# Nanobody variants against a probable glycine cleavage system H protein

The target is a probable glycine cleavage system H protein: MTSEAKTPEELRYTKTHEWVRIEGDQATIGITDHAQGELTDIVYVDLPAVGTPVRAGASALVLESVKTVADVYAPGDGRISAVNTALKTDPGLINKDPYGQGWILRIQLDRPIPPPELLDAAAYRTLAGSHA

The starting nanobody, numbered sequentially along its chain: EVQLLESGGGLVQPGGSLRLSCAASGFTVSDHLMSWVRQAPGKGPEWVSGISKNARLTYYARSVEGRFTISRDNSKNTLYLQMNSLRAEDTAVYYCAKPIGALLWYDSVSGLHRGQGTLVTVSS

Co-folded model of the target and the binder:
């Protein structure tokens, strides 16, 4: 597969390969197109319970792919407000539509994520090296 | 700074056992999934096993499932790999690893915090 990885301009990104959409005090999180490509087929998502507290930089959940396992890290402090239950039966949504139907969880933020903790699309592309 | 130090490797006969240890520092170990990765001579890195931050979930590559057991002691910042029923194909340098997000995005040298590794040789 030779398709160029997508990095939507309107999202924010972490150095650990999560994308973040912030709407008020809610953060929606998934993994980037670059990350899903590197992990290959996602076969299991260990979705946390709604209400679970999370801390910035700590694992919120684990993804299992055919090749490996990986943490998905919380980008901010808060608690899980929603999870994408479709991933229980179709974890491949993360591969097919990482920025849409492949969203993973939402966090009710206790405080705003500091701006330096989030990358814009250009900075993330530089980190990932996806256009070289 | 993140530091990882593997130990416990050596020469062992087929069918034998070894226990690997990994001393970790420079980060909050209990916030992270930790993994063992190995690299056999002339091959690329292969993920072996992972353990969730609270040890509730353990994961194994098919090639080692039933023979290897991963564990952790967060109070000692230490990760373990008990290797039983060792085979010649288990010969490799073994690394403990703190992943940086999607582990496979970076190769084992550039995108992975790992130690120097410990050599396991399984030979008659």
């Amino acid at each position: 597969m030779t398709s160029e990885a997508k990095t939507p301009e309107e999202l924010r990104y972490t150095k650990t390969h999560e994308w973040v959409r912030i709407e008020g005090d809610q953060a929606t999180i998934g993994i980037t197109d670059h990350a899903q490509g590197e992990l290959t087929d996602i076969v299991y998502v260990d979705l946390p319970a709604v209400g679970t507290p999370v801390r910035a930089g700590a694992s919120a959940l684990v993804l299992e792919s055919v090749k490996t396992v990986a943490d998905v890290y919380a980008p901010g402090d808060g608690r899980i407000s929603a999870v994408n239950t479709a991933l229980k039966t179709d974890p491949g949504l993360i591969n097919k539509d990482p920025y849409g139907q492949g969203w993973i969880l939402r966090i009710q933020l206790d405080r705003p994520i500091p701006p330096p903790e989030l990358l814009d699309a250009a900075a993330y592309r530089t980190l990932a090296g996806s256009h070289a | 700074e993140v530091q990882l130090l593997e130990s416990g490797g050596g020469l062992v006969q087929p069918g034998g056992s070894l226990r690997l240890s990994c001393a970790a520092s420079g980060f909050t170990v209990s916030d992270h999934l930790m993994s063992w990765v190995r690299q056999a001579p002339g091959k690329g890195p292969e993920w072996v096993s992972g353990i969730s931050k609270n040890a509730r979930l353990t994961y194994y590559a098919r090639s080692v499932e039933g023979r290897f057991t991963i564990s952790r002691d967060n109070s000692k910042n230490t990760l373990y790999l008990q290797m039983n029923s060792l085979r010649a194909e288990d010969t490799a340098v073994y690394y403990c690893a703190k992943p940086i997000g999607a582990l496979l995005w970076y190769d084992s040298v550039s995108g992975l915090h790992r130690g120097q590794g410990t050599l396991v040789t399984v030979s008659s």

All structures and binding outcomes here are computed predictions, not measurements.

## His32Trp, Ser35Asn and Arg56Lys

Problem: What is the expected effect of His32Trp, Ser35Asn and Arg56Lys on binding?

Solution: They are expected to diminish it greatly, so the starting design remains the current lead. In that design, binder His32 in CDR1 hydrogen-bonds to and rests against target Tyr73, while binder Arg56 in CDR2 forms a salt bridge with target Asp46. Binder Ser35 has no stable contact. The variant cannot be placed reliably on the target, leaving the cause unresolved.

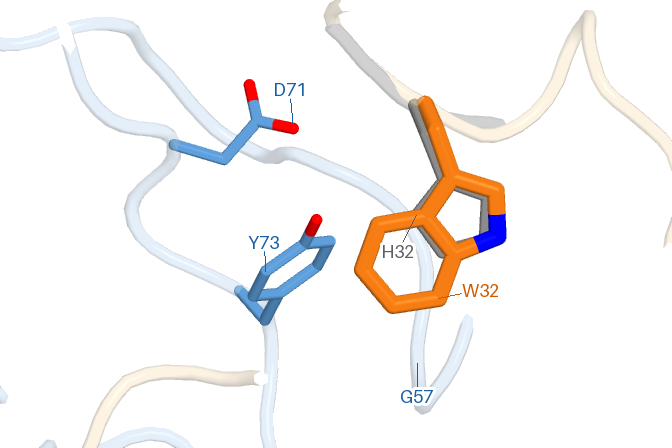
His32Trp overlaid on the starting pose, with the old side chain gray, the new one orange, and target Gly57, Asp71 and Tyr73 blue. In every panel, a dashed line is a polar contact in that particular model; only those that persist from model to model count as bonds in the text.

## Lys53His, Ala102Trp and Tyr106Arg

Problem: Is this binder improved by Lys53His, Ala102Trp and Tyr106Arg?

Solution: It appears so; predicted binding is far stronger, and this variant becomes the current lead. In CDR3, Ala102 touches only target Leu39, whereas tryptophan spreads across target His17, Ala35, Leu39 and Ala70 and hydrogen-bonds to that histidine. A broad ring plausibly suits this largely nonpolar patch.

In CDR2, His53 keeps a hydrogen bond to target Ser59 and adds packing against it and target Leu61. Binder Arg106, replacing an unengaged tyrosine, lies against target Lys67 despite their like charges. The pose also shifts, and no single change can take the credit.

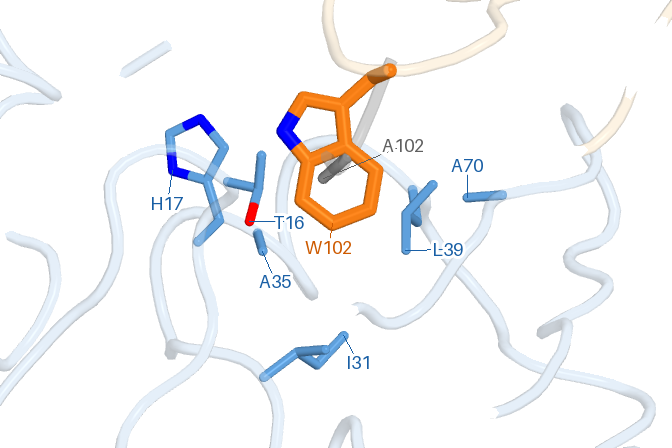
Ala102Trp with target His17, Ala35, Leu39 and Ala70.

## Tyr59Asn and Leu103Thr

Problem: Should Tyr59Asn and Leu103Thr go into affinity maturation?

Solution: No; they are predicted to undermine binding severely. Binder Tyr59 in CDR2 hydrogen-bonds to target Glu64 and packs against it and target Val69. The shorter asparagine holds neither partner, and binder Leu57 loses target Asp46. Binder Leu103 only grazes the target and threonine makes no lasting contact, so losing the tyrosine is the likelier cause.

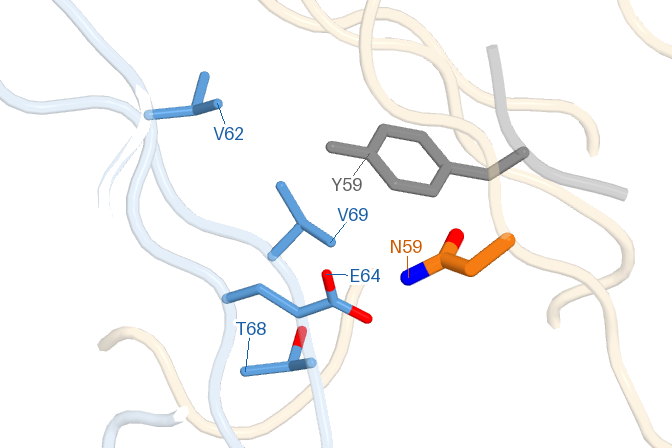
Tyr59Asn with target Val62, Glu64, Thr68 and Val69.

## Leu33Val and Leu104Phe

Problem: What would Leu33Val and Leu104Phe do to binding strength, if anything?

Solution: Probably nothing, by the prediction, so the current lead stays. At binder position 33, valine trades packing against target Val69 for target Asp71 and keeps the backbone hydrogen bond to the latter. Binder position 104 keeps its backbone hydrogen bond to target Thr68. Such bonds need no particular side chain, which may explain why these nonpolar swaps are tolerated.

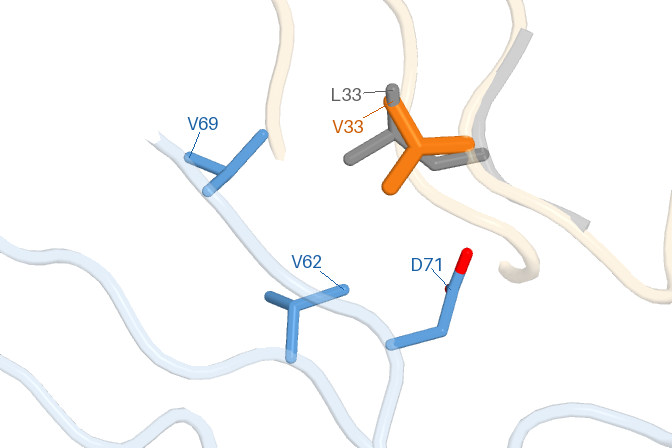
Leu33Val with target Val62, Val69 and Asp71.

## Asp31Val and Pro99Arg

Problem: What effect on binding is expected from Asp31Val and Pro99Arg?

Solution: A large predicted loss, so both are dropped. Binder Asp31 in CDR1 forms a salt bridge with target Arg55, touches target Ala58 and bonds backbone to backbone with target Ser59. Binder Pro99 merely brushes target Asp71 and Tyr73, though it may help shape CDR3. The variant has no dependable modelled pose, so contacts cannot explain the loss.

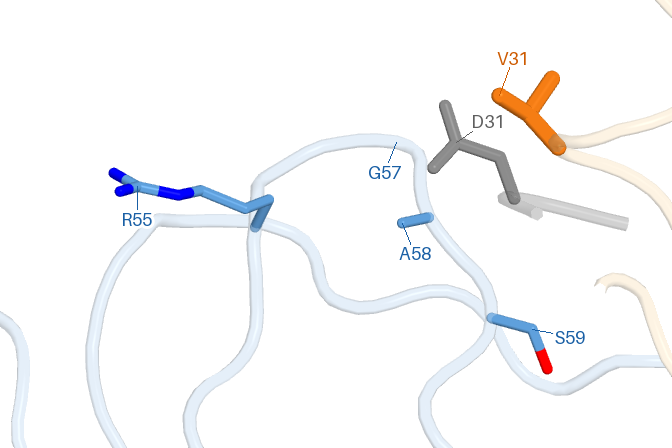
Asp31Val with target Arg55, Gly57, Ala58 and Ser59.

## Leu33Arg and Leu57Asn

Problem: Do Leu33Arg and Leu57Asn improve the binder?

Solution: It appears not; modelled binding worsens sharply. Binder Arg33 gains a salt bridge with target Asp71 but gives up leucine's backbone hydrogen bond there and its packing against target Val69. In CDR2, Asn57 exchanges packing against target Asp46 and Val62 for a hydrogen bond to that aspartate. The new polar contacts apparently do not repay what is lost.

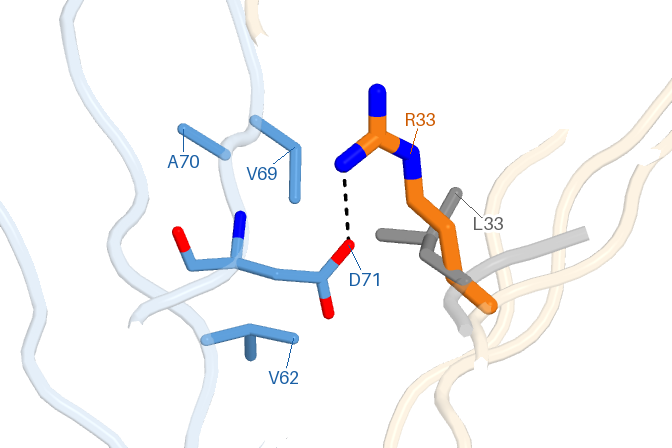
Leu33Arg with target Val62, Val69, Ala70 and Asp71.

## Asp31Trp, His32Ile and Leu33Arg

Problem: Should Asp31Trp, His32Ile and Leu33Arg be carried forward?

Solution: No; they seem to undermine predicted binding badly. In the current lead, these consecutive CDR1 residues engage target Arg55, Ala58, Ser59, Val69, Asp71 and Tyr73. With all three replaced, no trustworthy pose emerges. Leu33Arg now features in two large losses, which makes it suspect without isolating it.

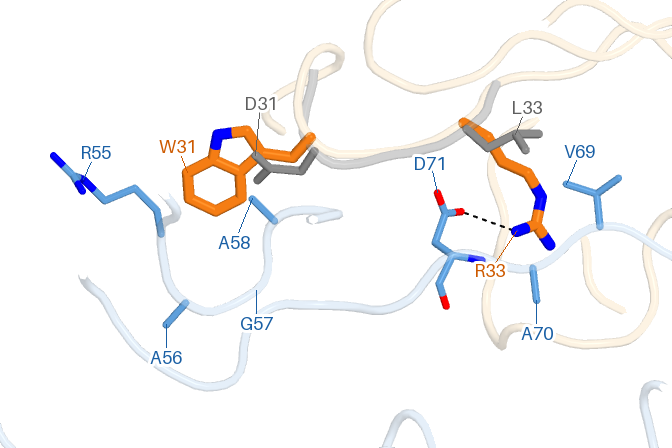
Asp31Trp and Leu33Arg with target Arg55, Ala58, Val69 and Asp71.

## Asp31Tyr and His32Tyr

Problem: How might Asp31Tyr and His32Tyr affect binding strength?

Solution: They are predicted to strengthen it, and this variant becomes the current lead. Binder Tyr31 gives up the salt bridge with target Arg55 but lies against target Gly57 as well as Ala58, keeping the backbone bond to target Ser59. Such small residues may offer a ring room to settle. Binder Tyr32 still packs against target Tyr73, without histidine's hydrogen bond, and binder Leu57 gains contact with target Tyr44.

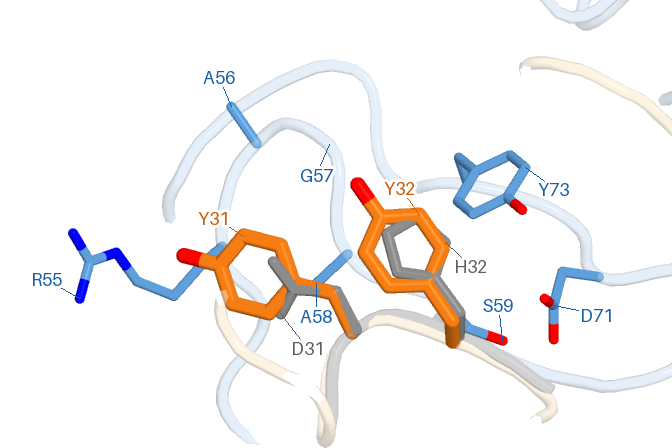
Asp31Tyr and His32Tyr with target Arg55, Gly57, Ala58, Ser59 and Tyr73.

## Tyr32His and Leu57Asn

Problem: What is the expected effect of Tyr32His and Leu57Asn?

Solution: Binding is expected to stay about the same, and the current lead is kept. Binder His32 regains its hydrogen bond to target Tyr73. Binder Asn57 swaps packing against target Tyr44, Asp46 and Val62 for a hydrogen bond to the aspartate. The changes may both be mild or may cancel. Tolerance of asparagine here points toward Leu33Arg as the main trouble in their earlier pairing.

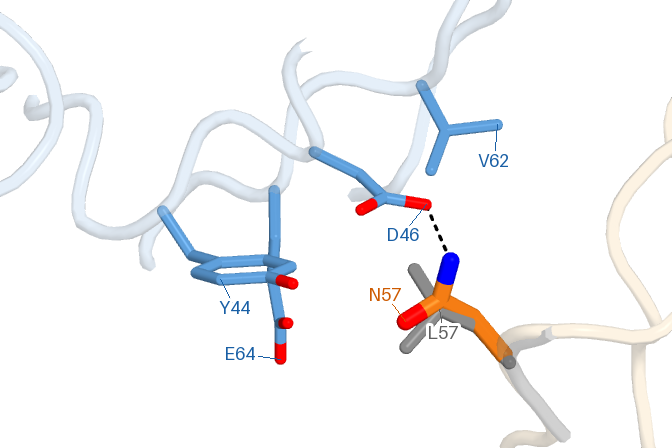
Leu57Asn with target Tyr44, Asp46 and Val62.

## His53Gln and Tyr59Lys

Problem: Is the binder improved by His53Gln and Tyr59Lys?

Solution: It appears not; computed binding is much worse. Binder Gln53 still touches target Ser59 but loses the hydrogen bond. Binder Lys59 forms a salt bridge with target Glu64, yet lacks tyrosine's packing there and against target Val69. Binder Tyr31, Leu33 and Leu57 also shed contacts. Both replacements of binder Tyr59 accompany large losses, suggesting that its ring matters.

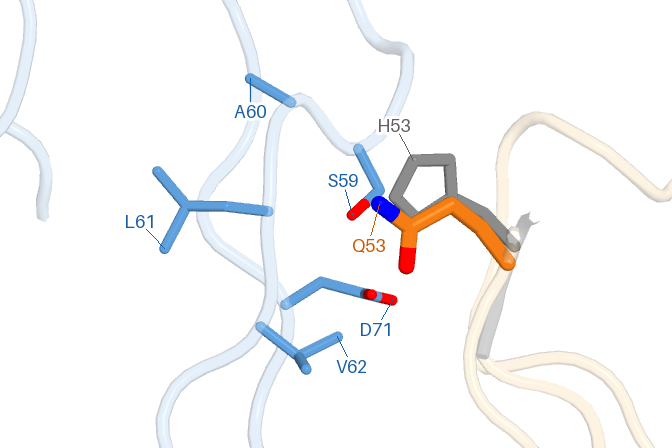
His53Gln with target Ser59, Ala60 and Leu61.

## Tyr31Gln and Arg106Trp

Problem: Do Tyr31Gln and Arg106Trp belong in affinity maturation?

Solution: No; predicted binding falls steeply. Binder Gln31 keeps target Ala58 and the backbone bond to target Ser59 but loses target Gly57. Binder Arg106 lies along target Lys67, Thr68 and Val69 in the current lead, whereas tryptophan meets target Glu38 instead. Either loss of packing could be responsible.

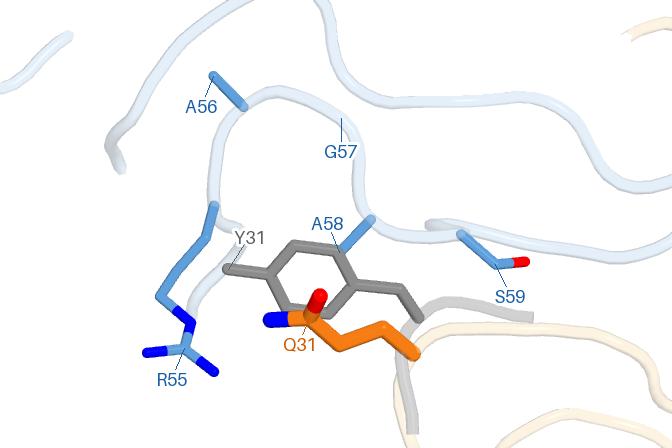
Tyr31Gln with target Gly57, Ala58 and Ser59.

## Tyr32His and Trp105Arg

Problem: What would Tyr32His and Trp105Arg do to binding, if anything?

Solution: Probably strengthen it, the prediction says, making this variant the current lead. Binder His32 restores the hydrogen bond to target Tyr73. In CDR3, Arg105 packs against target Thr68, where tryptophan makes a backbone hydrogen bond.

Elsewhere, binder Leu33 gains packing against target Ala70 and Asp71, and binder Trp102 gains a backbone bond to that aspartate, while some other contacts lapse. A closer fit along this target strand may explain the gain, though neither change is tested alone.

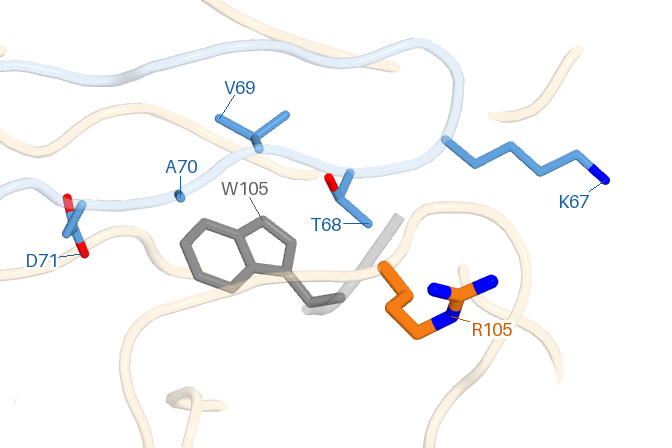
Trp105Arg with target Lys67, Thr68, Val69, Ala70 and Asp71.

## Tyr31Asp, Trp102Phe and Arg106Phe

Problem: How are Tyr31Asp, Trp102Phe and Arg106Phe expected to affect binding?

Solution: They are expected to diminish it greatly. Binder Asp31 recovers the salt bridge with target Arg55 but loses target Gly57. Binder Phe102 covers the same patch as tryptophan, without the backbone bond to target Asp71. Binder Arg106 now hydrogen-bonds to the backbone of the target's Ser65, Val66 and Lys67 loop, whereas phenylalanine, whose side chain has no donor, only touches target Val69. Releasing that loop plausibly contributes.

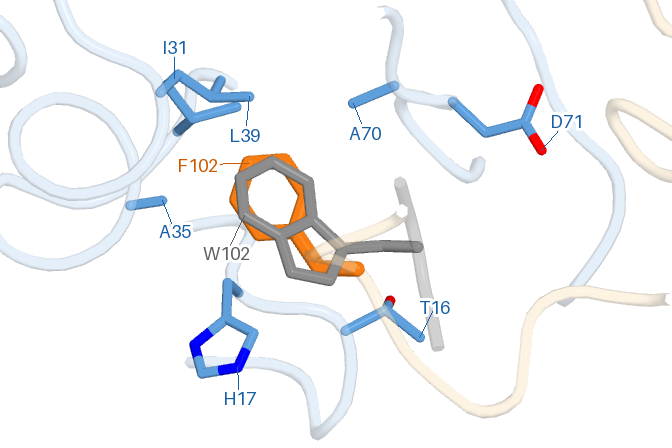
Trp102Phe with target His17, Ala35, Leu39, Ala70 and Asp71.

## Trp102Phe and Leu104Ile

Problem: Do Trp102Phe and Leu104Ile make a better binder?

Solution: It appears not; predicted binding hardly moves, and the current lead stays. Binder Phe102 again keeps the packing and loses the backbone bond. Binder Ile104 retains its backbone bond to target Val69 and adds packing there. A smaller aromatic ring seems adequate in this pairing, which shifts suspicion for the previous loss toward binder positions 31 and 106.

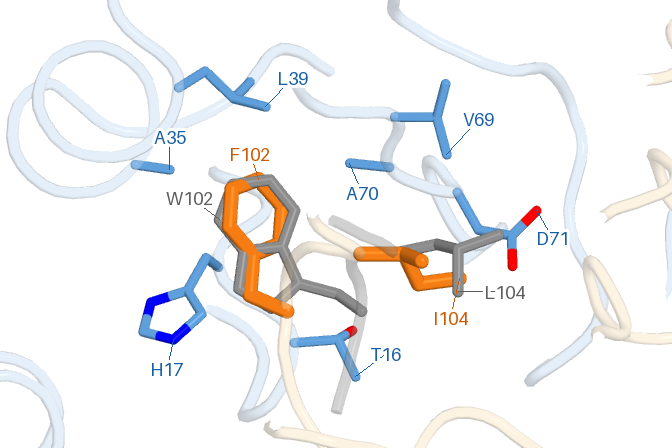
Trp102Phe and Leu104Ile with target His17, Leu39, Val69 and Asp71.

## Leu33Trp and Leu103Phe

Problem: Should Leu33Trp and Leu103Phe be kept?

Solution: No; they are predicted to undermine binding heavily. Binder Leu33 nestles against target Val62, Val69, Ala70 and Asp71, while tryptophan keeps only the packing with target Val69 and the backbone bond to target Asp71. Binder Phe103 reaches beyond target Ala70 to target Glu38, Leu39 and Thr68, but binder Tyr59, Trp102 and Asp107 all lose contacts. The added bulk may disturb the surrounding fit.

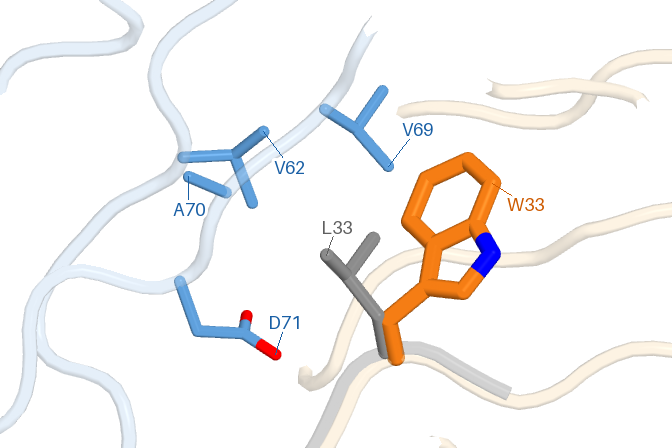
Leu33Trp with target Val62, Val69, Ala70 and Asp71.

## Trp102Ala and Asp107Asn

Problem: What might Trp102Ala and Asp107Asn do to binding strength?

Solution: Probably weaken it, according to the prediction. Binder Ala102 loses tryptophan's hold on target His17, Ala35, Leu39, Ala70 and Asp71. In the same CDR3 loop, neutral Asn107 loses aspartate's salt bridge and packing with target Lys67. Lost nonpolar surface and lost charge pairing could both contribute.

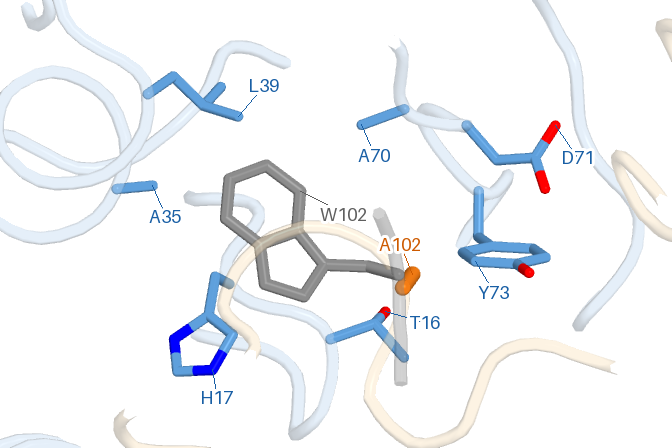
Trp102Ala with target His17, Ala35, Leu39 and Ala70.

## The final design and what this target wants

The best design carries Asp31Tyr, Lys53His, Ala102Trp, Trp105Arg and Tyr106Arg. It is predicted to bind far better than the start, with a confidently modelled interface.

Final sequence: EVQLLESGGGLVQPGGSLRLSCAASGFTVSYHLMSWVRQAPGKGPEWVSGISHNARLTYYARSVEGRFTISRDNSKNTLYLQMNSLRAEDTAVYYCAKPIGWLLRRDSVSGLHRGQGTLVTVSS

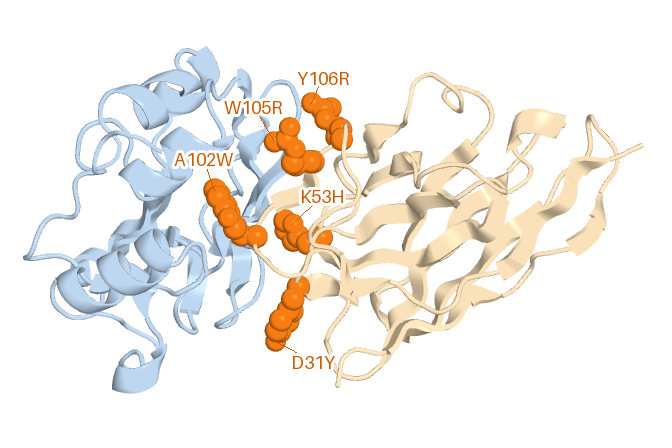
The final complex, with the target pale blue, the binder pale orange and side chains that differ from the start as orange spheres.

In CDR1, the predictions favor tyrosine at 31 against target Gly57 and Ala58, histidine or tyrosine at 32 against target Tyr73, and a modest aliphatic residue at 33 beside the target's Val69 to Asp71 strand. In CDR2, they favor histidine at 53 by target Ser59, keeping arginine at 56 opposite target Asp46, and tyrosine at 59 across target Glu64 and Val69.

In CDR3, they favor an aromatic ring at 102 over the patch around target Leu39, arginines at 105 and 106 along target Ser65 to Thr68, and aspartate at 107 facing target Lys67. Binder position 104 accepts several nonpolar side chains.

The predictions argue against arginine or tryptophan at binder position 33, aromatics at 106, and trading close packing for a salt bridge at 31, 33 or 59. Because every variant combines changes, these preferences remain inferences.